The starting design is a nanobody of 118 residues, modelled against a putative anti-sigma-B factor antagonist (anti-anti-sigma-B factor) from Legionella, or possibly one domain of it. The structures, and every gain, loss or tie described here, are computed estimates rather than measurements.

Target sequence: MTDFVFEPAERMTFATVDADRKRLSSFYRSAAQQGSITINLEKVQHCDSAGLALLIEAKRLARQFNRTCKITGMSRQLAALAEFCRVSNLLAND

Starting nanobody: EVQLVESGGGLVQAGGSLRLSCAASGSTSSVLETRWYRQAPGKQRELVASISSGGSTMYVDSVKGRFTISRDNAENTLYLQMNSLKPEDTAVYYCWDQREGKISRGYWGQGTQVTVSS

The two are predicted to dock like this:
Amino acid sequence: MTDFVFEPAERMTFATVDADRKRLSSFYRSAAQQGSITINLEKVQHCDSAGLALLIEAKRLARQFNRTCKITGMSRQLAALAEFCRVSNLLAND
Amino acid sequence: EVQLVESGGGLVQAGGSLRLSCAASGSTSSVLETRWYRQAPGKQRELVASISSGGSTMYVDSVKGRFTISRDNAENTLYLQMNSLKPEDTAVYYCWDQREGKISRGYWGQGTQVTVSS
């Protein structure tokens, strides 16, 4: 079992997240990959609703495939956005 | 057709550093994703790190905080800065490159040996 850290760049927005969505989906659907991903948000400075959706989808995929997805380094601003959109529970670590 | 040439490997003592380079030639298409893999004797090739065209990175836990992947788009070159090297990092390191227009196919380099002595 091999675990990975995923670090989005400074911008998690409509313009940037499509490739990352595909990479995460491929990771979880691969029978050869049994490990978990930690998503470290320390570098993220700009996040819109697409960025938030990427994080929600990562959590959902991990659950679907009976694996874990841990989110770390969430800024105060991103946590406030998640709370405003009423999705904080979807992003909580288990 | 894309050709990849790794360089920068060698023998280094534990705790030391190396910087691997992977120069790409033969294509004008934009990169989608590039990766470093490694293969130790008797083991399967494993993903070490990757970087997307948007700059997001992924690292295997065992190298996080010690290795840094980066890419110079103008020079078409992928880098792996390896610090605080351990004997367990001894392997042949390979770069891998996927371009637009060849989505189902990536290209492999020939590999460069990294040996970390205790």

Numbering is sequential along each chain, with no antibody scheme applied. The binder lies alongside the target's N-terminal strand, where its Thr57, Tyr59 and Asp61 form backbone hydrogen bonds with target Glu7, Val5 and Asp3, respectively. Binder Leu47, Met58 and Val60 gather around target Phe4, while binder Lys64 makes a salt bridge with Glu7.

A target helix supplies the other part of the site. Its Arg23 pairs with Glu33 in the binder's CDR1 and hydrogen-bonds to Ser50, Ser52 and Ser56 in CDR2. Every swap below is in the binder, and each mutant is built on and compared with the best design so far.

Problem 1. Ser50Trp/Ser56Leu replaces small polar residues in CDR2 with bulky hydrophobic ones. How does the mutant fare?

Solution. Predicted binding is much weaker. In the starting design both serines hydrogen-bond to target Arg23, and Ser56 also bonds to Asp20 and rests against Phe6 and Pro8. The mutant has no reliable modelled position on the target. Crowding and the loss of hydroxyl groups are plausible causes, but the swaps cannot be judged separately.

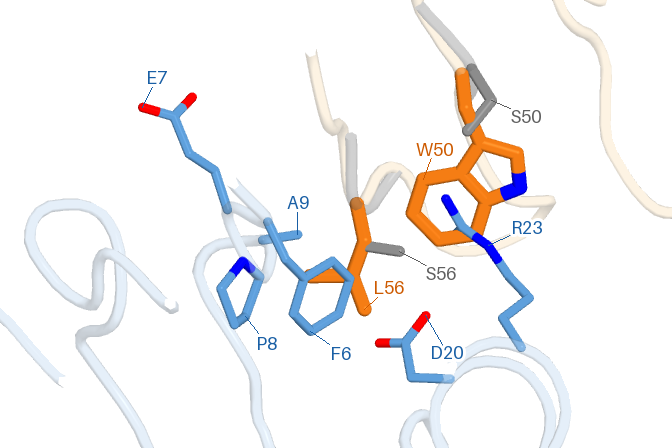
Ser50Trp/Ser56Leu laid onto the earlier pose near target Phe6, Pro8, Asp20 and Arg23, with old side chains gray, new ones orange and target residues blue. Dashes in these pictures mark polar contacts in a single prediction; the text goes by what most predictions agree on, which may be fewer bonds.

Problem 2. What happens with Ser50Leu/Ser52Asn, which makes one CDR2 serine hydrophobic and the other an amide?

Solution. This mutant is far less likely to bind, by the model. Both serines are hydrogen-bond partners of target Arg23, and after the swaps no trustworthy pose emerges. Leucine's side chain cannot make such a bond, while asparagine's needs a different geometry. Either swap could be responsible.

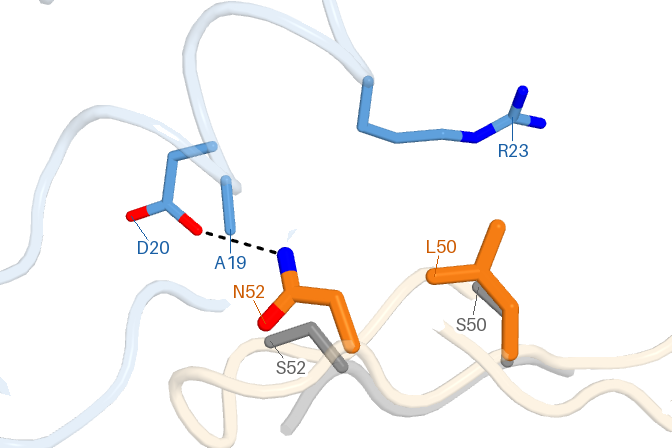
Ser50Leu/Ser52Asn beside target Ala19, Asp20 and Arg23.

Problem 3. Ser50Asn changes a single CDR2 residue and keeps it polar. What is the effect?

Solution. The modelled interaction gets much weaker. Asn50 hydrogen-bonds to target Arg23 just as the serine does, so the contacts do not explain the drop. One inference is that this position needs serine's small size, and that supplying a hydrogen bond is not enough.

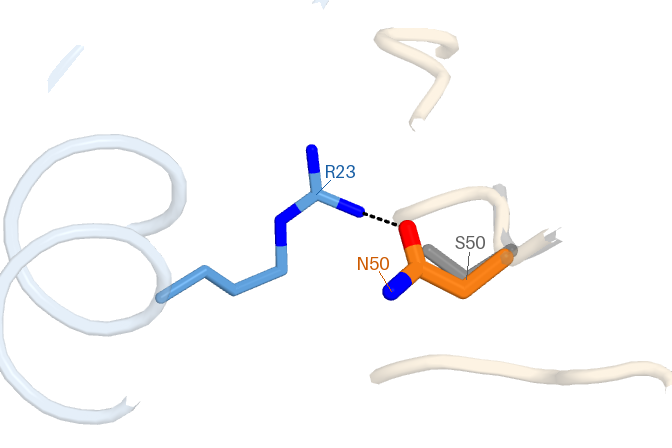
Ser50Asn next to target Arg23.

Problem 4. How does Ser56Asp, which adds a negative charge to CDR2, compare with the starting design?

Solution. It is predicted to weaken binding greatly. Ser56 bonds to both Asp20 and Arg23 on the target, whereas the mutant cannot be placed with confidence. A carboxylate might attract the arginine, but it would also face the aspartate and need more room beside Phe6 and Pro8.

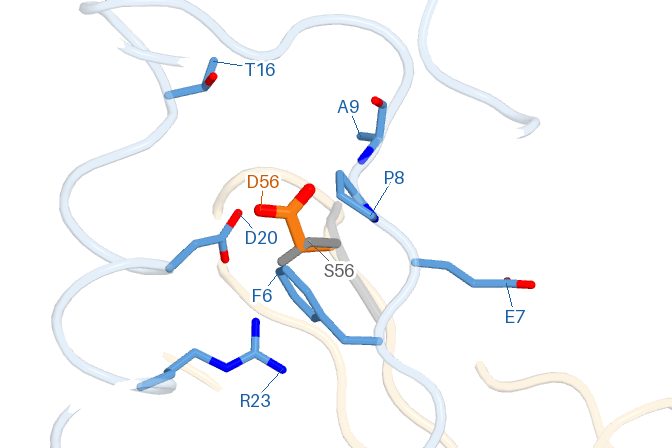
Ser56Asp laid onto the earlier pose among target Phe6, Pro8, Asp20 and Arg23.

Problem 5. Ser56Lys puts a positive charge at the same position. What follows?

Solution. Predicted binding is far weaker, and the pose is again uncertain. Lysine could pair with target Asp20, but it would bring a long, charged chain close to Arg23. Since both charges fare badly, the likelier lesson is that a small, neutral hydroxyl suits the space between the target's strand and helix.

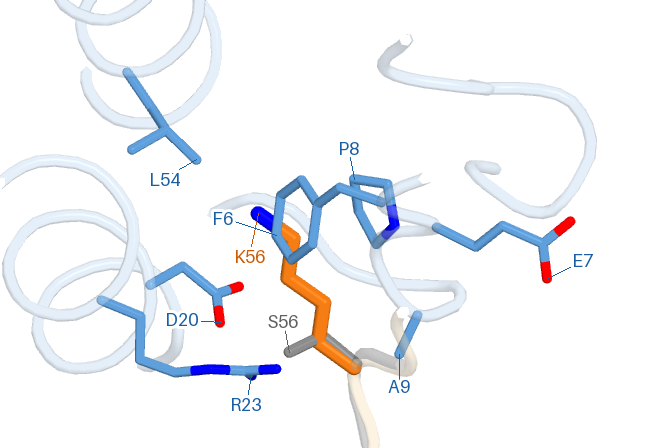
Ser56Lys laid onto the earlier pose near target Phe6, Pro8, Asp20 and Arg23.

Problem 6. Ser50Thr/Ser56Tyr enlarges both CDR2 side chains while keeping their hydroxyl groups. How does it do?

Solution. By the model, it is much less likely to bind. The serines' bonds to target Arg23 and Asp20 give way to a complex with no dependable arrangement. Threonine adds a branch and tyrosine holds its hydroxyl far from the backbone, so placement may matter as much as chemistry. Neither swap is isolated here.

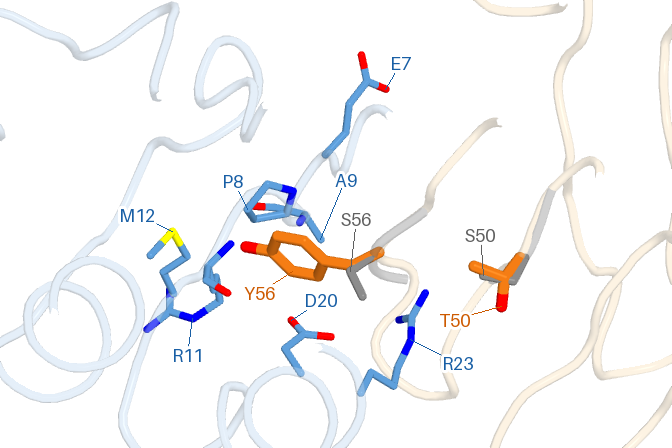
Ser50Thr/Ser56Tyr laid onto the earlier pose around target Pro8, Ala9, Asp20 and Arg23.

Problem 7. What does Ser52Pro/Tyr59His do, with a rigid residue in CDR2 and a smaller ring at its far end?

Solution. The pair is predicted to weaken binding sharply. Before the swaps, Ser52 bonds to target Arg23 and Tyr59 pairs its backbone with Val5; afterwards the binder's placement is unresolved. Proline removes the hydroxyl and may distort the loop, though histidine could also contribute.

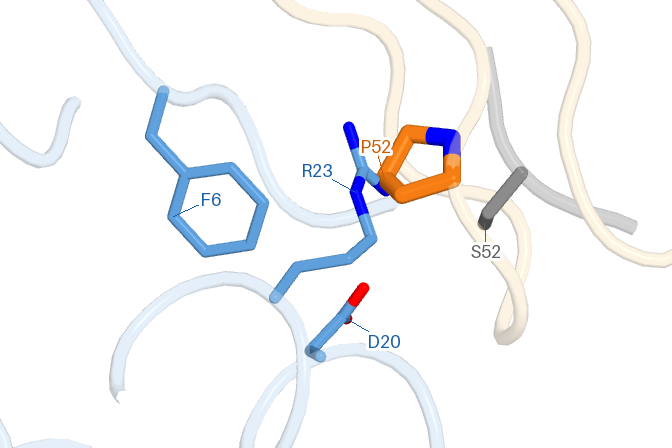
Ser52Pro, from Ser52Pro/Tyr59His, near target Phe6, Asp20 and Arg23.

Problem 8. Gly55Tyr/Ser56Asp places an aromatic ring and an acid side by side in CDR2. What results?

Solution. The modelled interaction becomes far weaker, with no convincing pose. In the starting design Gly55 only grazes target Ala9, while Ser56 bonds to Asp20 and Arg23. Ser56Asp already causes a large loss alone, so this mutant shows only that the tyrosine does not rescue it.

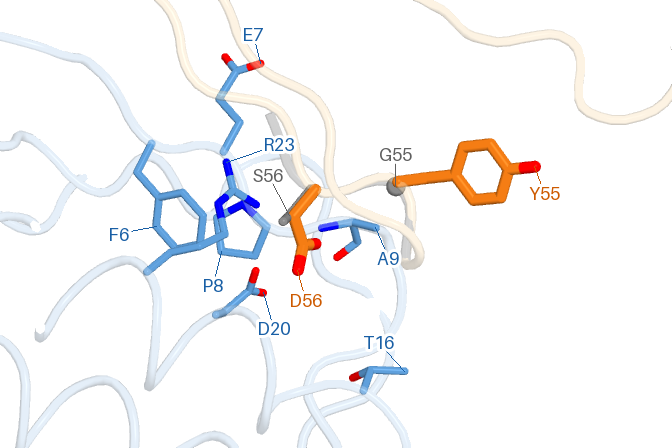
Gly55Tyr/Ser56Asp laid onto the earlier pose near target Pro8, Ala9, Asp20 and Arg23.

Problem 9. Leu32Asp exchanges a hydrophobic CDR1 residue for an acidic one. How does the prediction respond?

Solution. Predicted binding is stronger, and this mutant becomes the best design so far. Neither residue at position 32 contacts the target consistently. Elsewhere, binder Thr57 gains a hydrogen bond to target Glu7, but the contacts offer no direct link to the swap. Extra negative charge beside binder Glu33 may help attract target Arg23 from a distance.

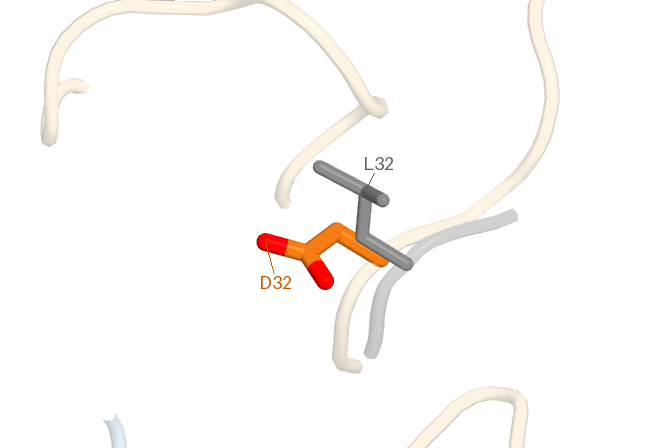
Leu32Asp, with no target residue close enough to be drawn.

Problem 10. With Asp32 in place, Tyr59Lys/Glu100Lys adds lysines to CDR2 and CDR3. What is the outcome?

Solution. This mutant is more likely to bind, by the model, and both swaps are carried forward. Lys59 keeps the tyrosine's backbone pairing with target Val5, and position 100 has no lasting target contact before or after. Target Glu7 actually loses its recently gained bond to binder Thr57 and its salt bridge with Lys64. The contacts thus leave the gain unexplained. Added positive charge may suit the acidic target strand, but neither swap can be credited alone.

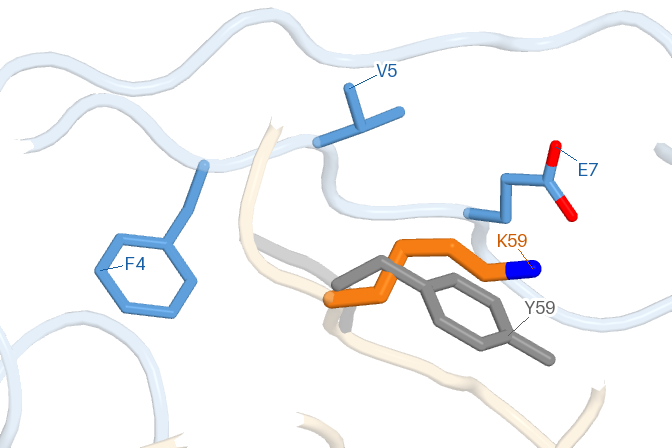
Tyr59Lys, from Tyr59Lys/Glu100Lys, alongside target Phe4, Val5 and Glu7.

Problem 11. How does the best design so far respond to Ser50Arg, a long, basic side chain in CDR2?

Solution. Its modelled interaction gets much weaker. Ser50 hydrogen-bonds to target Arg23, but the arginine mutant finds no reliable pose. Repulsion between the arginines is possible, although limited room would better account for the loss with neutral asparagine as well.

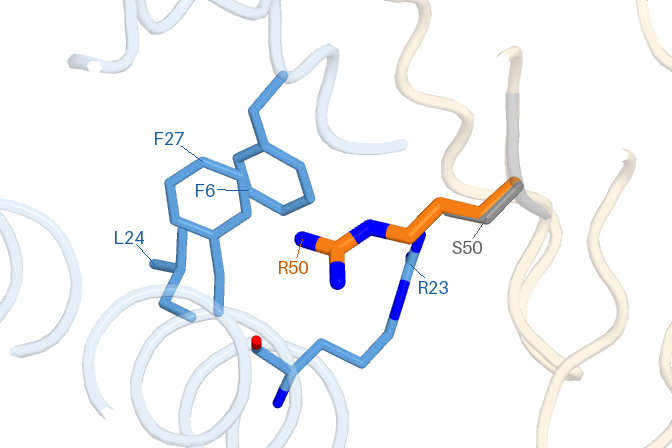
Ser50Arg laid onto the earlier pose near target Phe6, Arg23, Leu24 and Phe27.

Problem 12. Ile51Phe/Gly54Asp introduces a ring and a negative charge into CDR2. Which way does the prediction move?

Solution. The mutant is less likely to bind, by the model. Ile51 brushes target Arg23, whereas Phe51 makes no sustained target contact. Gly54 skims target Ala9, while Asp54 sits near Asp20, where like charges may repel. Binder Thr57 regains its bond to Glu7, but Met58 loses its packing against target Phe27. The share of each swap is unknown.

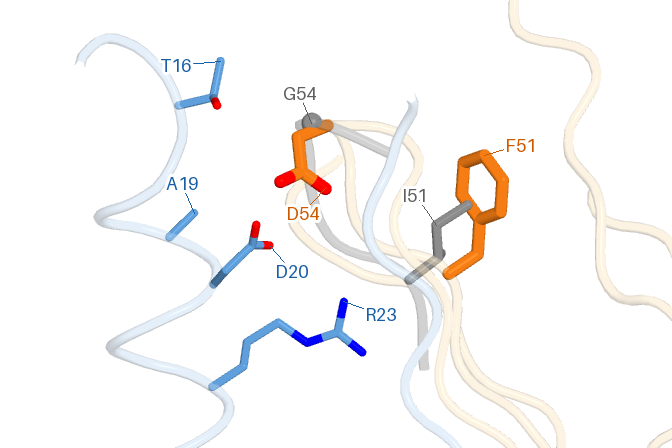
Ile51Phe/Gly54Asp near target Thr16, Ala19, Asp20 and Arg23.

Problem 13. What comes of Ser56Arg, which puts a guanidinium group in CDR2?

Solution. Predicted binding is much weaker. The serine nestles against target Phe6 and Pro8 and bonds to Asp20 and Arg23, with a backbone hydrogen bond to Arg23 too. With arginine the pose is uncertain. As with aspartate and lysine, a larger charged group probably cannot fit this network.

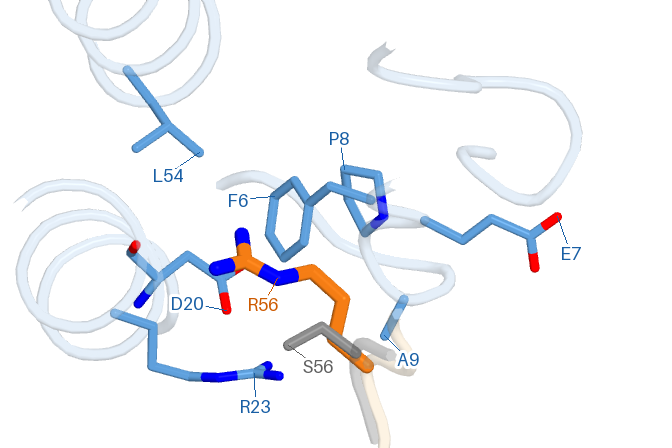
Ser56Arg laid onto the earlier pose among target Phe6, Pro8, Asp20 and Arg23.

Problem 14. Gly55Val gives the CDR2 turn a branched side chain. How does this mutant compare?

Solution. The swap is predicted to weaken binding by a wide margin. Valine, like glycine, makes only a glancing contact with target Ala9, so the interface shows no obvious cause. Glycine can adopt backbone angles that valine resists, and the turn may depend on that freedom.

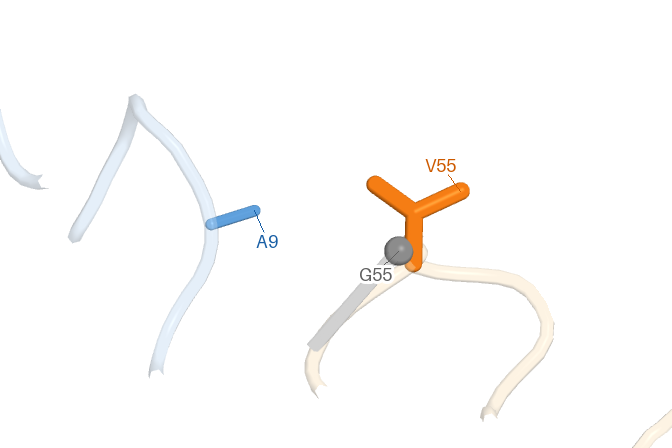
Gly55Val beside target Ala9.

Problem 15. Lys59Val replaces a long, charged CDR2 residue with a short, hydrophobic one. What happens?

Solution. The model makes this mutant far less likely to bind. Backbone pairing with target Val5 survives, but binder Asp61 now lies close to the like-charged target Asp3, and binder Ser52 stops packing against Arg23. Tyrosine and lysine may support this stretch better than a short, branched side chain, with lysine perhaps also offsetting the nearby acids.

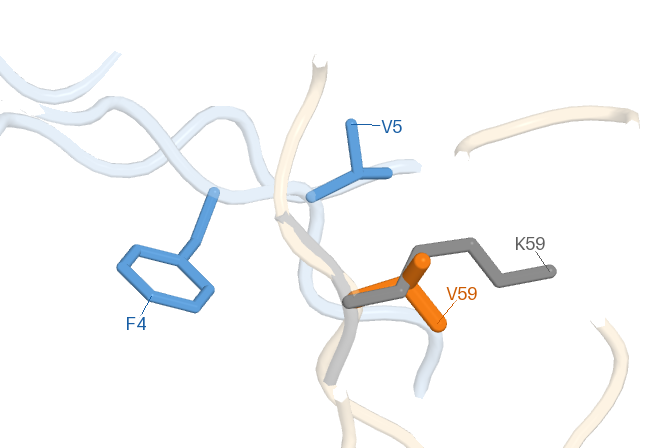
Lys59Val alongside target Phe4 and Val5.

Problem 16. What is the effect of Gly54Ser, which adds a small polar side chain to the CDR2 turn?

Solution. Predicted binding is essentially unchanged, and Gly54 is retained. Where glycine just reaches target Ala9, serine forms a hydrogen bond with Asp20. Its benefit may be offset by displacing water or restricting the turn, so a new bond need not bring a net gain.

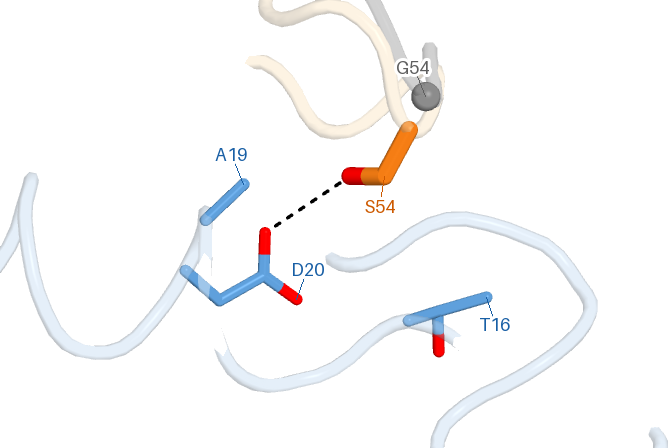
Gly54Ser near target Thr16, Ala19 and Asp20.

Problem 17. Ser52Trp replaces a CDR2 serine with the largest aromatic side chain. How does it fare?

Solution. It is predicted to strengthen binding, and the swap is kept. In the preceding best design, Ser52 simply rests against target Arg23. Trp52 packs against Phe6, Ala19 and Arg23 and hydrogen-bonds to Asp20. The indole probably suits this spot because it combines a broad nonpolar face with a hydrogen-bond donor.

Nearby, binder Ser56 gains a bond to the backbone of target Ala9, and Met58 reaches target Ile37. Ser50 loses its bond to Arg23, while Ser56 gives up its Phe6 packing and its backbone bond to Arg23. Evidently these contacts can be traded for others.

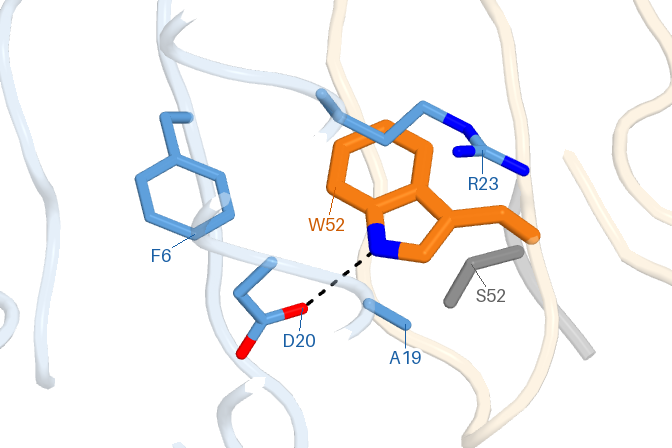
Ser52Trp among target Phe6, Ala19, Asp20 and Arg23.

The best design overall carries Leu32Asp/Ser52Trp/Tyr59Lys/Glu100Lys. Its predicted binding is far stronger than the starting design's, and its interface is modelled with confidence. In this complex binder Asp32 does reach target Arg23, forming a salt bridge and a backbone hydrogen bond.

Final nanobody: EVQLVESGGGLVQAGGSLRLSCAASGSTSSVDETRWYRQAPGKQRELVASIWSGGSTMKVDSVKGRFTISRDNAENTLYLQMNSLKPEDTAVYYCWDQRKGKISRGYWGQGTQVTVSS

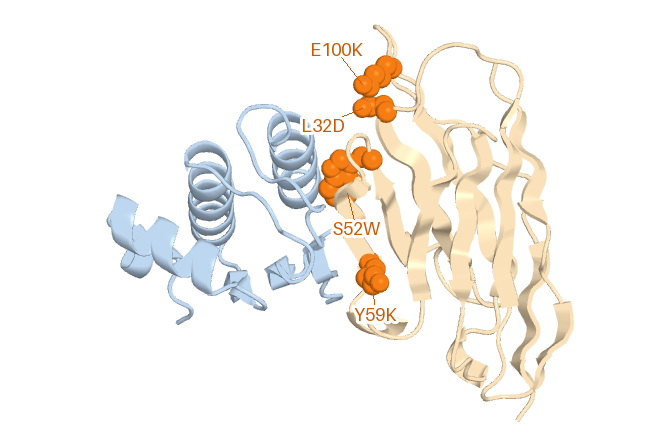
The whole final complex, with the target pale blue, the binder pale orange and side chains that differ from the start shown as orange spheres.

For this target, the predictions favor a binder that holds both the N-terminal strand and the neighboring helix. Along the strand, that means backbone pairing through binder positions 57, 59 and 61, with hydrophobic Leu47, Met58 and Val60 around target Phe4. At the helix, it means acidic residues at binder positions 32 and 33 for target Arg23, and tryptophan at 52 to cover Phe6, Ala19 and Arg23 while bonding to Asp20. Lysines at 59 and 100 are favored as a pair.

The predictions also favor small serines at 50 and 56 and glycine at 55, while position 54 accepts glycine or serine. They argue against larger or charged side chains at 50 and 56, valine at 55 or 59 and, more tentatively, an acid at 54 facing target Asp20.